Sequential edits to a nanobody against a DUF2591 domain-containing protein from Rhizobium

The most distinctive residue of this site is a phenylalanine in the loop near the target's C-terminus, a broad greasy surface with a glycine-containing loop and an acidic patch close by. The target is a DUF2591 domain-containing protein from Rhizobium, and the binder is a nanobody of 121 residues. The structures come from a prediction model, and so do the binding changes, which follow its rating of each variant's interface; nothing was measured.

Target sequence: MNIVDVIKDLNSANEGTRVLDEQLAQLLGWARRTKSLSDVSKGEKKAKEPWHSGDSPDPRKVPFYTSNLGHAFQFAEELCPRARLGSSWEDRRGSARINDDRYVQAATPQIALCIAALMTAMRGGLFSQPSS
Starting binder sequence: QVQLQESGGGVVGPGGSLRLACAFSGRDIVVVRLAWFRQTPGEERDFVAAIRLVGGRTSYGDFVEGRFTITRDNAKNTVNLQMNFLKPEDTADYYCAAQSPDSSGDEFDYWGQGTQVTVSS

A model of the two together, with the target as the first chain:
């Protein structure tokens, strides 16, 4: 998975999707797992293994990051703790800003906020980007 | 593509402390979790500690019992393992590992060469 490609997909989106939500979740460390350790020890593999948030043994639904504004703020808060976060509609498009960064625009405020958070996290070195 | 380089291993007496470091670098690769594992000859690798890059949440193997602390230094692209109150049973090769977003479950895609920790009586 490439963060720049995720940002390109978010910029190209007209609305939120579960595919985008799952890609964003994977960047937070979410993964598909068996429901329990006993299922794993039995050697069962299922195509519909549930999502886990990475640090919890309990299965959880991936939040609707790209279609629910509250969930988009949750995504941004995880990536950019203690940051000032803002999102709004501007002339039928979404707009978002983190701290004093440049405004990001996208089809909806949710998508704009997700893009802004990813860009800020990349600039801050959160993801191991090329050191060359 | 991701390169992991461990350091800080060595020999220490029981009750002593060591600090392991893992420097990571790579091109066009996203890492979402970093971890330490350990292995003694003839045994399977044991999970020691992991840290999620987003949010910094940590997890530890049961045998750690609060003696080890995993931390990340974003500015240096390092992950560290502070090991306190070391016991002879902590003697092992310690490996740094990295997980990509595409990994399934608890699998780690990238591994370092290891650093030896010996706790001699």
């Amino acid at each position: 998975m490439n963060i720049v490609d995720v940002i390109k997909d978010l910029n190209s989106a007209n609305e939120g999707t579960r595919v985008l939500d799952e890609q964003l979740a994977q960047l937070l460390g979410w993964a598909r797992r068996t429901k329990s350790l006993s299922d794993v020890s039995k050697g069962e593999k299922k195509a519909k293994e549930p999502w886990h948030s990475g640090d919890s043994p309990d299965p959880r639904k991936v939040p609707f990051y790209t279609s629910n504004l509250g969930h988009a703020f949750q995504f941004a808060e995880e990536l950019c703790p203690r940051a000032r976060l803002g999102s709004s509609w501007e002339d039928r498009r979404g707009s978002a800003r983190i701290n004093d960064d440049r405004y990001v625009q996208a089809a909806t405020p949710q998508i704009a906020l997700c893009i802004a958070a990813l860009m800020t996290a990349m600039r801050g070195g959160l993801f191991s980007q090329p050191s060359s | 593509q991701v390169q992991l380089q461990e350091s800080g291993g060595g020999v220490v007496g029981p009750g002593g402390s060591l600090r392991l470091a893992c420097a990571f670098s790579g091109r066009d690769i996203v890492v979402v979790r970093l971890a330490w594992f350990r292995q003694t000859p003839g045994e399977e690798r044991d999970f020691v500690a992991a840290i999620r890059l987003v949010g910094g949440r940590t997890s530890y193997g049961d045998f750690v019992e609060g003696r080890f602390t995993i931390t990340r230094d974003n500015a240096k692209n390092t992950v560290n393992l502070q090991m306190n109150f070391l016991k002879p049973e902590d003697t092992a090769d310690y490996y740094c590992a990295a997980q990509s977003p595409d990994s399934s479950g608890d699998e780690f895609d990238y591994w370092g060469q290891g650093t030896q920790v010996t706790v001699s009586s």

Residues were numbered sequentially along each chain, not by an antibody scheme. In the starting model, binder Val30 (CDR1) and Val54 (CDR2) packed against target Phe127, the phenylalanine introduced above. Binder Arg52 (CDR2) formed salt bridges with target Asp55 and Glu78, and binder Asp106 (CDR3) formed one with target Arg33. Binder Pro101 (CDR3) lay against target Met1, Gln26 and Leu27. This design was the first template.

The first variant carried p.Gly26Tyr + p.Val32Tyr, both in CDR1. Gly26 had only grazed target Pro130, whereas Val32 packed on target Leu27 and Gly29. The double edit was predicted to yield a binder that gripped the target far less firmly than the template, which was retained. The model reached no reliable placement, so no new contacts can be described. Two bulky aromatic rings replacing small residues may have been too large for the space, but the edits were not separated.

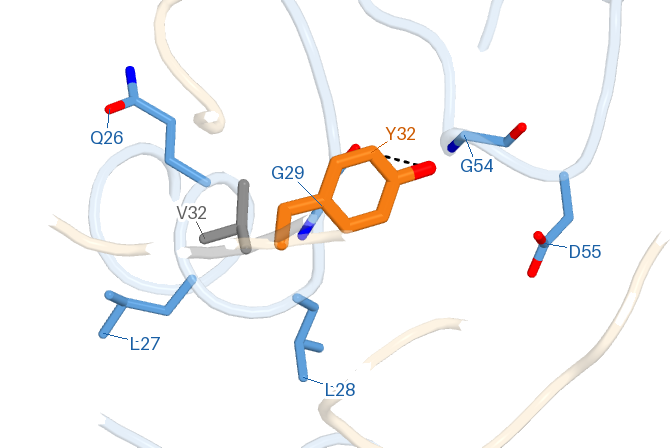
Close-up of p.Val32Tyr, with the old side chain in gray, the new one in orange and target residues, including Leu27, Gly29 and Asp55, in blue. In every panel, a dashed line is a polar contact in that particular model; the discussion ignores those that don't recur across predictions.

The next variant combined p.Arg33Lys in CDR1 with p.Gln99Arg in CDR3. The Arg33 side chain had hydrogen-bonded to the backbone of target Gly29 and Gly54, with target Arg33, a like charge, nearby; Gln99 had no steady target contact. For this pair, the predicted binding affinity improved, and both edits entered the template. Lys33 formed a salt bridge with target Asp55, and Arg99 came near target Gly29, Trp30 and Ala31, while binder Phe24 lost its packing on target Ser128. The new pairing of opposite charges probably helped, though the share due to each edit is unknown.

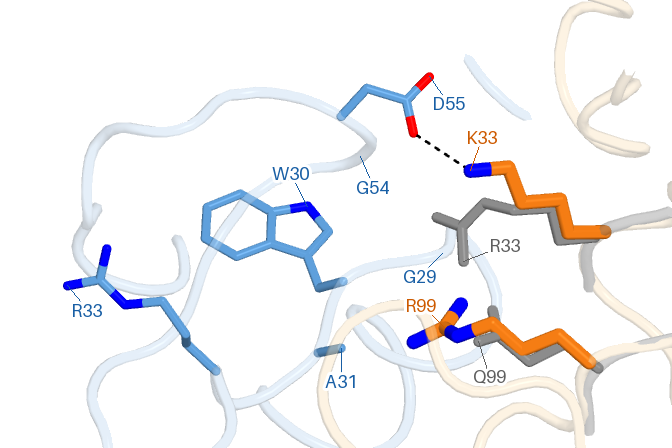
Close-up of p.Arg33Lys + p.Gln99Arg, with target Gly29, Trp30, Arg33 and Asp55 among the residues drawn.

The variant p.Lys33Leu + p.Leu53Phe replaced the lysine that paired with target Asp55 and a CDR2 leucine that lightly touched target Leu126. In the model's estimate, the pair appeared to compromise binding severely, and the template stood. No dependable pose emerged. Leucine cannot pair with an aspartate's charge, which may have contributed, but the phenylalanine cannot be excluded as a cause.

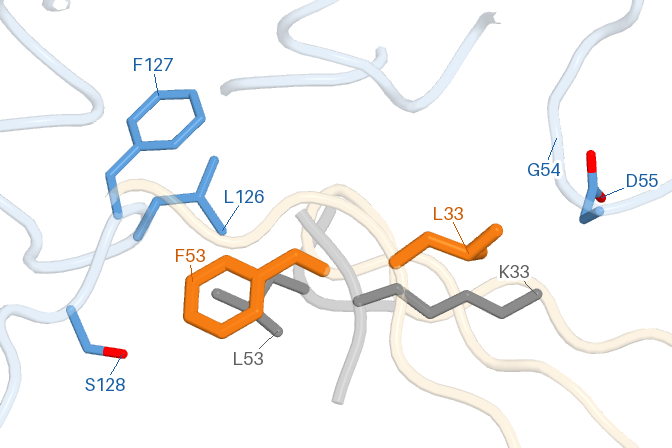
Close-up of p.Lys33Leu + p.Leu53Phe, with target Asp55, Leu126 and Phe127 among the residues drawn.

In p.Val30Leu + p.Pro101Gly, the CDR1 valine had packed on target Ile3, and the CDR3 proline on target Met1, Gln26 and Leu27, with a hydrogen bond from its backbone to Gln26. Summary for the pair: a neutral change, as predicted, and neither edit was carried forward. Leu30 reached both Ile3 and Phe127, but Gly101 made only light contact with Met1 and Gln26. The binder shifted: Arg57 gained salt bridges with target Asp55 and Glu78, while Lys33 lost its own with Asp55. These gains and losses plausibly offset one another.

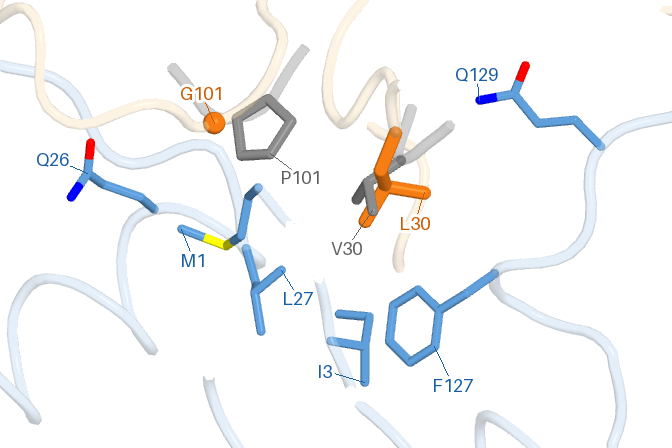
Close-up of p.Val30Leu + p.Pro101Gly, with target Met1, Ile3, Gln26 and Phe127 among the residues drawn.

The variant p.Val32Tyr + p.Arg52Lys altered the valine on target Leu27 and Gly29, together with a CDR2 arginine lying loosely near target Leu28 and Gly54. Compared with the template, it was predicted to hold the target far less firmly, and the template was unchanged. The model again offered no trustworthy pose. Tyrosine is much larger than valine and may not fit at position 32, though the lysine edit could also have contributed.

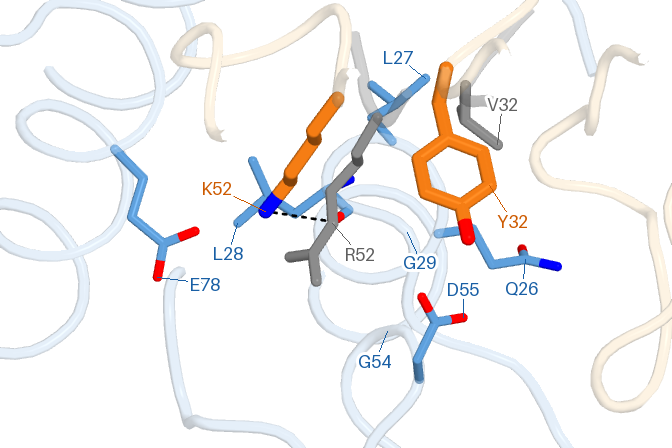
Close-up of p.Val32Tyr + p.Arg52Lys, with target Leu27, Gly29, Asp55 and Glu78 among the residues drawn.

Next came p.Val30Tyr + p.Asp102Leu. Val30 had packed on target Ile3; Asp102, in CDR3, had packed on target Met1 and hydrogen-bonded through its side chain to that residue's backbone. For this variant, the modelled binding affinity declined sharply, and the template was kept. With no settled pose, new contacts could not be assigned. The added bulk of tyrosine at position 30 is one possible cause, but the effects of the two edits remain entangled.

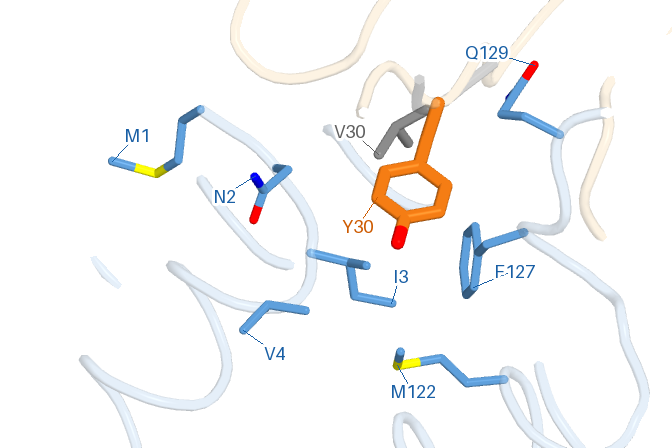
Close-up of p.Val30Tyr, with target Met1, Ile3 and Phe127 among the residues drawn.

The single edit p.Asp28Gln affected a CDR1 residue that sat loosely near target Asn2 and Gln129. It appeared, by prediction, to be neutral, and was not carried forward. Gln28 lay near target Ser128, Gln129, Pro130 and Ser131, again without firm contact. A residue this loosely engaged probably contributes little whether charged or neutral.

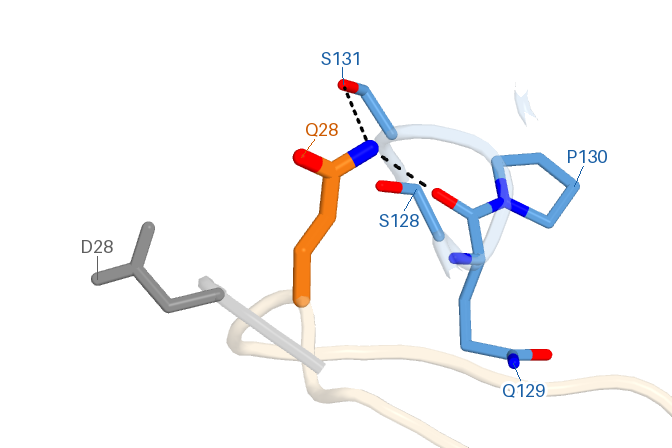
Close-up of p.Asp28Gln, with the old binder laid onto the new pose and target Ser128, Gln129, Pro130 and Ser131 drawn.

Another single edit, p.Asp106Gly, removed a CDR3 side chain that no longer had a steady target contact in the template. Summary for the edit: a predicted improvement, and Gly106 joined the template. The glycine came close to target Ala31 and Arg32, yet Asp102 lost its packing on Met1, and Gly105 lost a backbone-to-backbone hydrogen bond with target Arg32. The contacts therefore do not explain the gain, although removing an unpaired charged side chain may have eased the fit.

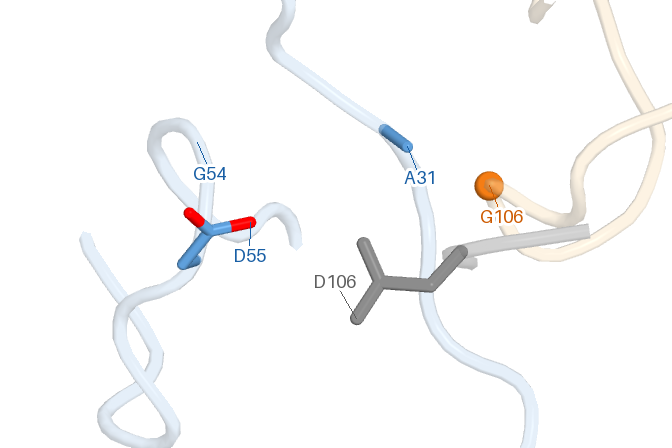
Close-up of p.Asp106Gly, with target Ala31, Gly54 and Asp55 drawn.

The variant p.Leu53Pro + p.Asp102Ser changed the leucine near target Leu126 and the aspartate whose side chain hydrogen-bonded to the backbone of target Met1. It was predicted to grip the target about as firmly as the template, which stayed in place. Pro53 kept the light touch on Leu126, and Ser102 merely approached Met1 and Gln26. Elsewhere, Arg52 gained a salt bridge with target Asp55, and the Arg99 side chain hydrogen-bonded to the backbone of target Trp30. Those gains may have made up for the lost hydrogen bond.

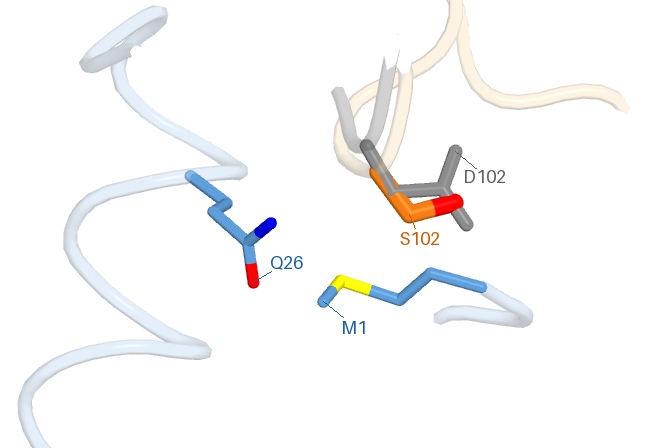
Close-up of p.Asp102Ser, with target Met1 and Gln26 drawn.

In p.Ser59Gly + p.Arg99Gln, the CDR2 serine had stood near target Asp55, and the CDR3 arginine had hydrogen-bonded through its side chain to the backbone of target Gly29. The computed binding affinity fell by a large margin, so both original residues were retained. No reliable pose was available. Glutamine is shorter than arginine and uncharged, so it may have been unable to replace that anchor, but the serine edit was not tested alone.

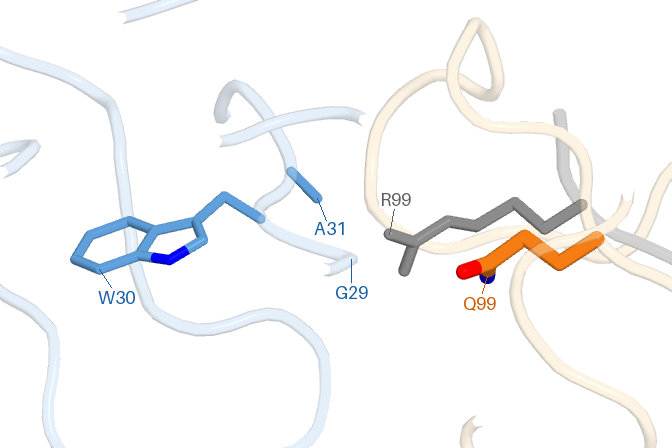
Close-up of p.Arg99Gln, with target Gly29, Trp30 and Ala31 drawn.

The variant p.Val32Leu + p.Asp102Pro replaced the valine packed on target Leu27 and Gly29, and the aspartate bonded to the Met1 backbone. The prediction was that the pair strongly compromised binding, and the template did not change. The modelled complex was again unresolved. Even leucine's modest extra size may be unwelcome at position 32, although the proline could equally have been responsible.

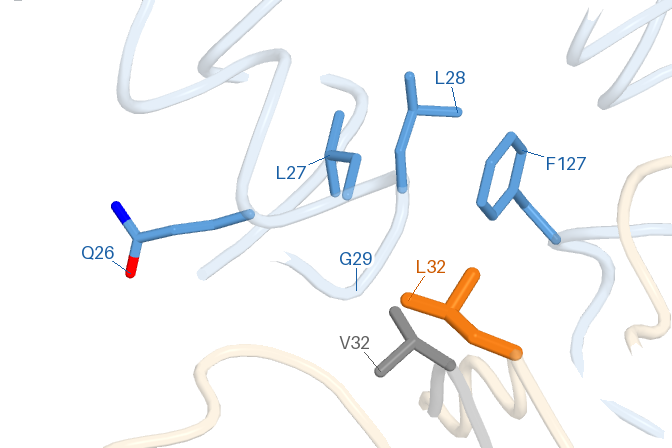
Close-up of p.Val32Leu, with target Leu27, Gly29 and Phe127 among the residues drawn.

With p.Val30Ala + p.Arg99Lys, the edits fell on the valine against target Ile3 and the arginine bonded to the Gly29 backbone. Summary for the pair: a large predicted setback, with neither edit kept. Ala30 still packed on Ile3 and gained a backbone-to-backbone hydrogen bond with target Met1, but Lys99 found no steady contact. The binder shifted, and Pro101 lost its packing on Leu27. Lysine keeps arginine's charge but offers fewer hydrogen-bonding groups, a plausible weakness here; the smaller alanine may also have mattered.

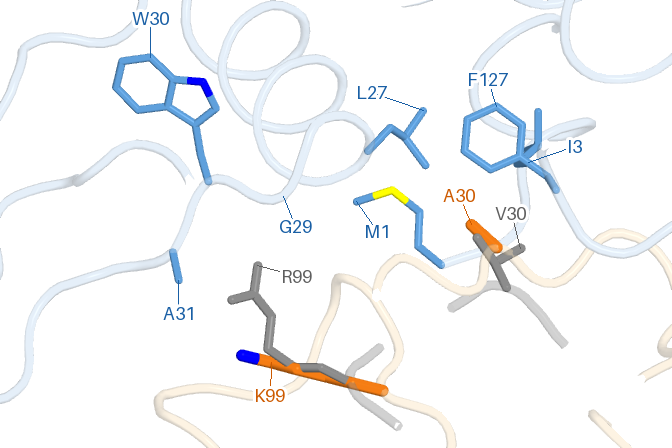
Close-up of p.Val30Ala + p.Arg99Lys, with target Met1, Ile3, Gly29 and Trp30 among the residues drawn.

The variant p.Val54Met + p.Gly55Tyr altered two neighbors in CDR2. Val54 had packed on target Leu28, Glu78, Leu79, Leu126 and Phe127; Gly55 had no steady contact. The pair was predicted to produce a much weaker grip than the template's, and the template remained. No confident arrangement was obtained. Both replacements add size, which may have disturbed a closely packed region, but the edits cannot be judged separately.

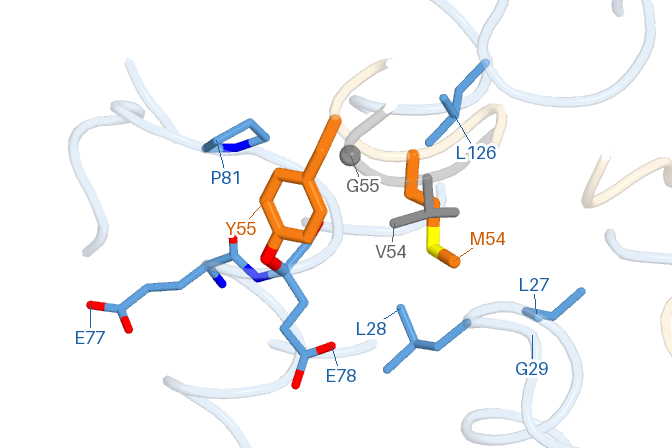
Close-up of p.Val54Met + p.Gly55Tyr, with target Leu28, Glu78 and Leu126 among the residues drawn.

The next variant paired p.Val54Ile with p.Gly106Tyr, the latter at a glycine close to target Ala31 and Arg32. Its predicted binding affinity declined greatly, and neither edit was retained. Ile54 preserved all five of valine's packing contacts, while Tyr106 lay loosely near target His52, Ser56 and Pro57. The large tyrosine is therefore the likelier source of trouble, though this remains an inference from a double edit.

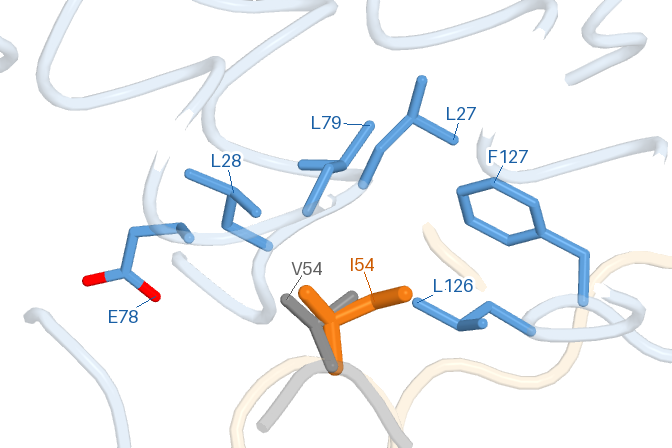
Close-up of p.Val54Ile, with target Leu28, Leu79, Leu126 and Phe127 among the residues drawn.

The edit p.Asp28Gln was also modelled on the newer template, where Asp28 lay loosely near target Gln129. It again appeared neutral in the prediction, and Asp28 was retained. Gln28 came near target Asn2 and Pro130 without lasting contact, consistent with a position at the margin of the interface.

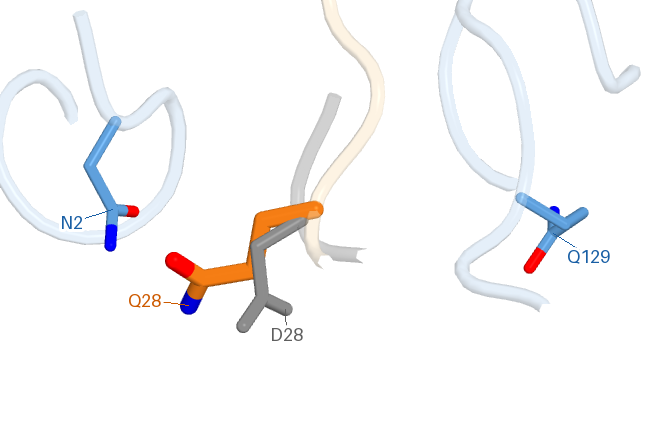
Close-up of p.Asp28Gln on the newer template, with target Asn2 and Gln129 drawn.

In p.Lys33Arg + p.Pro101Thr, the lysine had formed the salt bridge with target Asp55, and the proline had packed on target Met1, Gln26 and Leu27. Summary for the pair: a severe setback, according to the model, and the template was kept. The Arg33 side chain hydrogen-bonded to the backbone of Gly54, and that of Thr101 to the backbone of Met1. Arg52 and Arg57 gained salt bridges with Asp55, so the contacts do not account for the size of the decline.

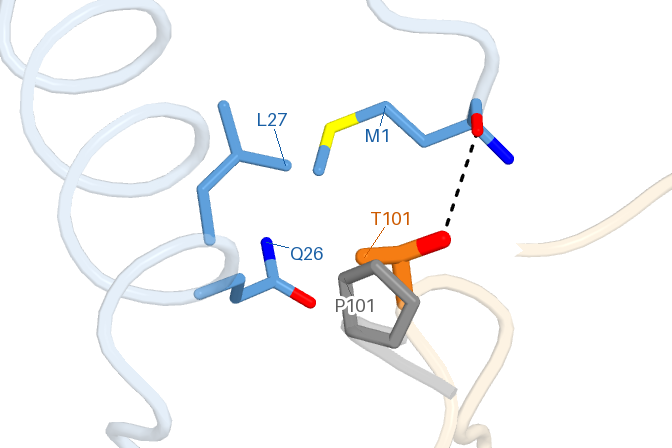
Close-up of p.Pro101Thr, with target Met1, Gln26 and Leu27 drawn.

The variant p.Asp102Ser + p.Gly105Leu changed the aspartate bonded to the Met1 backbone and a CDR3 glycine lying near target Ala31 through Thr34. It was predicted to grip the target just as firmly as the template, and neither edit was adopted. Leu105 packed on target Ala31, Arg32, Arg33 and His52, but Ser102 only neared Gln26, and Arg99 lost its hydrogen bond to the Gly29 backbone. The added greasy contact may simply have balanced the lost polar ones.

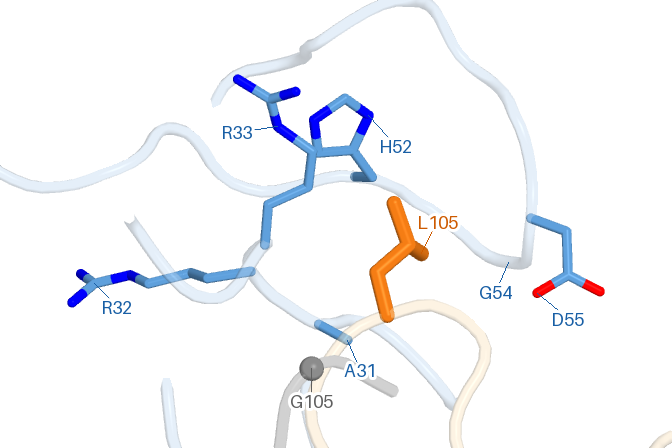
Close-up of p.Gly105Leu, with the old binder laid onto the new pose and target Ala31, Arg32, Arg33 and His52 among the residues drawn.

The variant p.Val30Thr + p.Arg52Trp replaced the valine against target Ile3 and the arginine that bridged to target Glu78 and hydrogen-bonded to the Leu28 backbone. The predicted binding affinity improved, and both edits entered the template. The Thr30 side chain hydrogen-bonded to the Ile3 backbone and packed on Asn2 and Phe127. Trp52 packed on Gly29, Gly54 and Asp55 and hydrogen-bonded to Asp55. Leu53 gained packing on Leu126 and Phe127, while Val32 lost Gly29. The broad aromatic surface of tryptophan probably suits the small glycines, but credit cannot be divided between the edits.

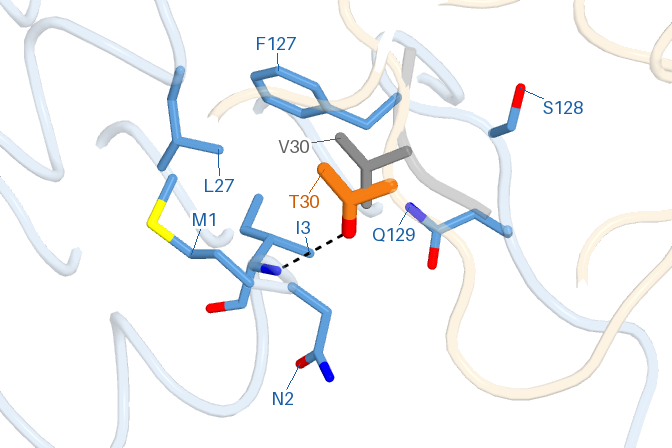
Close-up of p.Val30Thr, with target Asn2, Ile3, Phe127 and Ser128 among the residues drawn.

This last template was the best design overall, predicted to bind far better than the starting binder. It carried p.Val30Thr + p.Arg33Lys + p.Arg52Trp + p.Gln99Arg + p.Asp106Gly.

Final binder sequence: QVQLQESGGGVVGPGGSLRLACAFSGRDITVVKLAWFRQTPGEERDFVAAIWLVGGRTSYGDFVEGRFTITRDNAKNTVNLQMNFLKPEDTADYYCAARSPDSSGGEFDYWGQGTQVTVSS

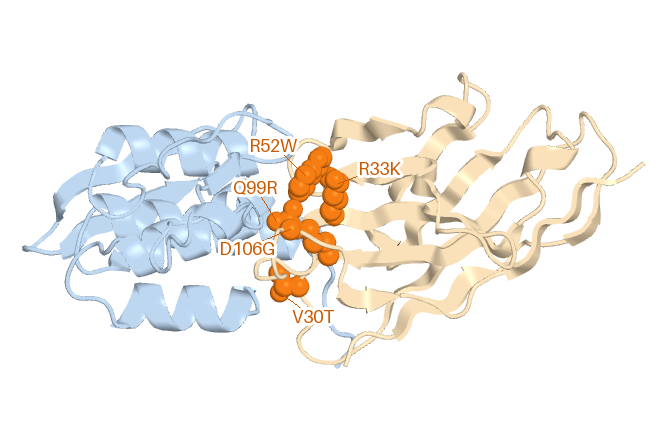
The whole final complex, with the target in pale blue, the binder in pale orange and the side chains that differ from the start as orange spheres.

The predictions favor a binder that meets each part of this target with a different chemistry. Near target Asp55, they favor Lys33 alongside Trp52; leucine or arginine at position 33 appeared only in losing pairs. Against the backbone of target Gly29 and Trp30, Arg99 seems the best anchor, since the pairs carrying glutamine or lysine there fared far worse. Around target Phe127, a compact Thr30 and a greasy Val54 are favored; leucine at position 30 was tolerated, whereas tyrosine and alanine came with large losses. Val32 is best left small, as every pair that enlarged it failed. Pro101 covers target Met1, Gln26 and Leu27, and although glycine was tolerated there, threonine was part of a losing pair. At position 102, serine was tolerated twice, but leucine and proline were not favored in their pairs. Gly106 has the clearest support, having been tested alone, and a bulky tyrosine there is best avoided. Position 28 appears free to vary between aspartate and glutamine. Most other lessons rest on paired edits and remain provisional.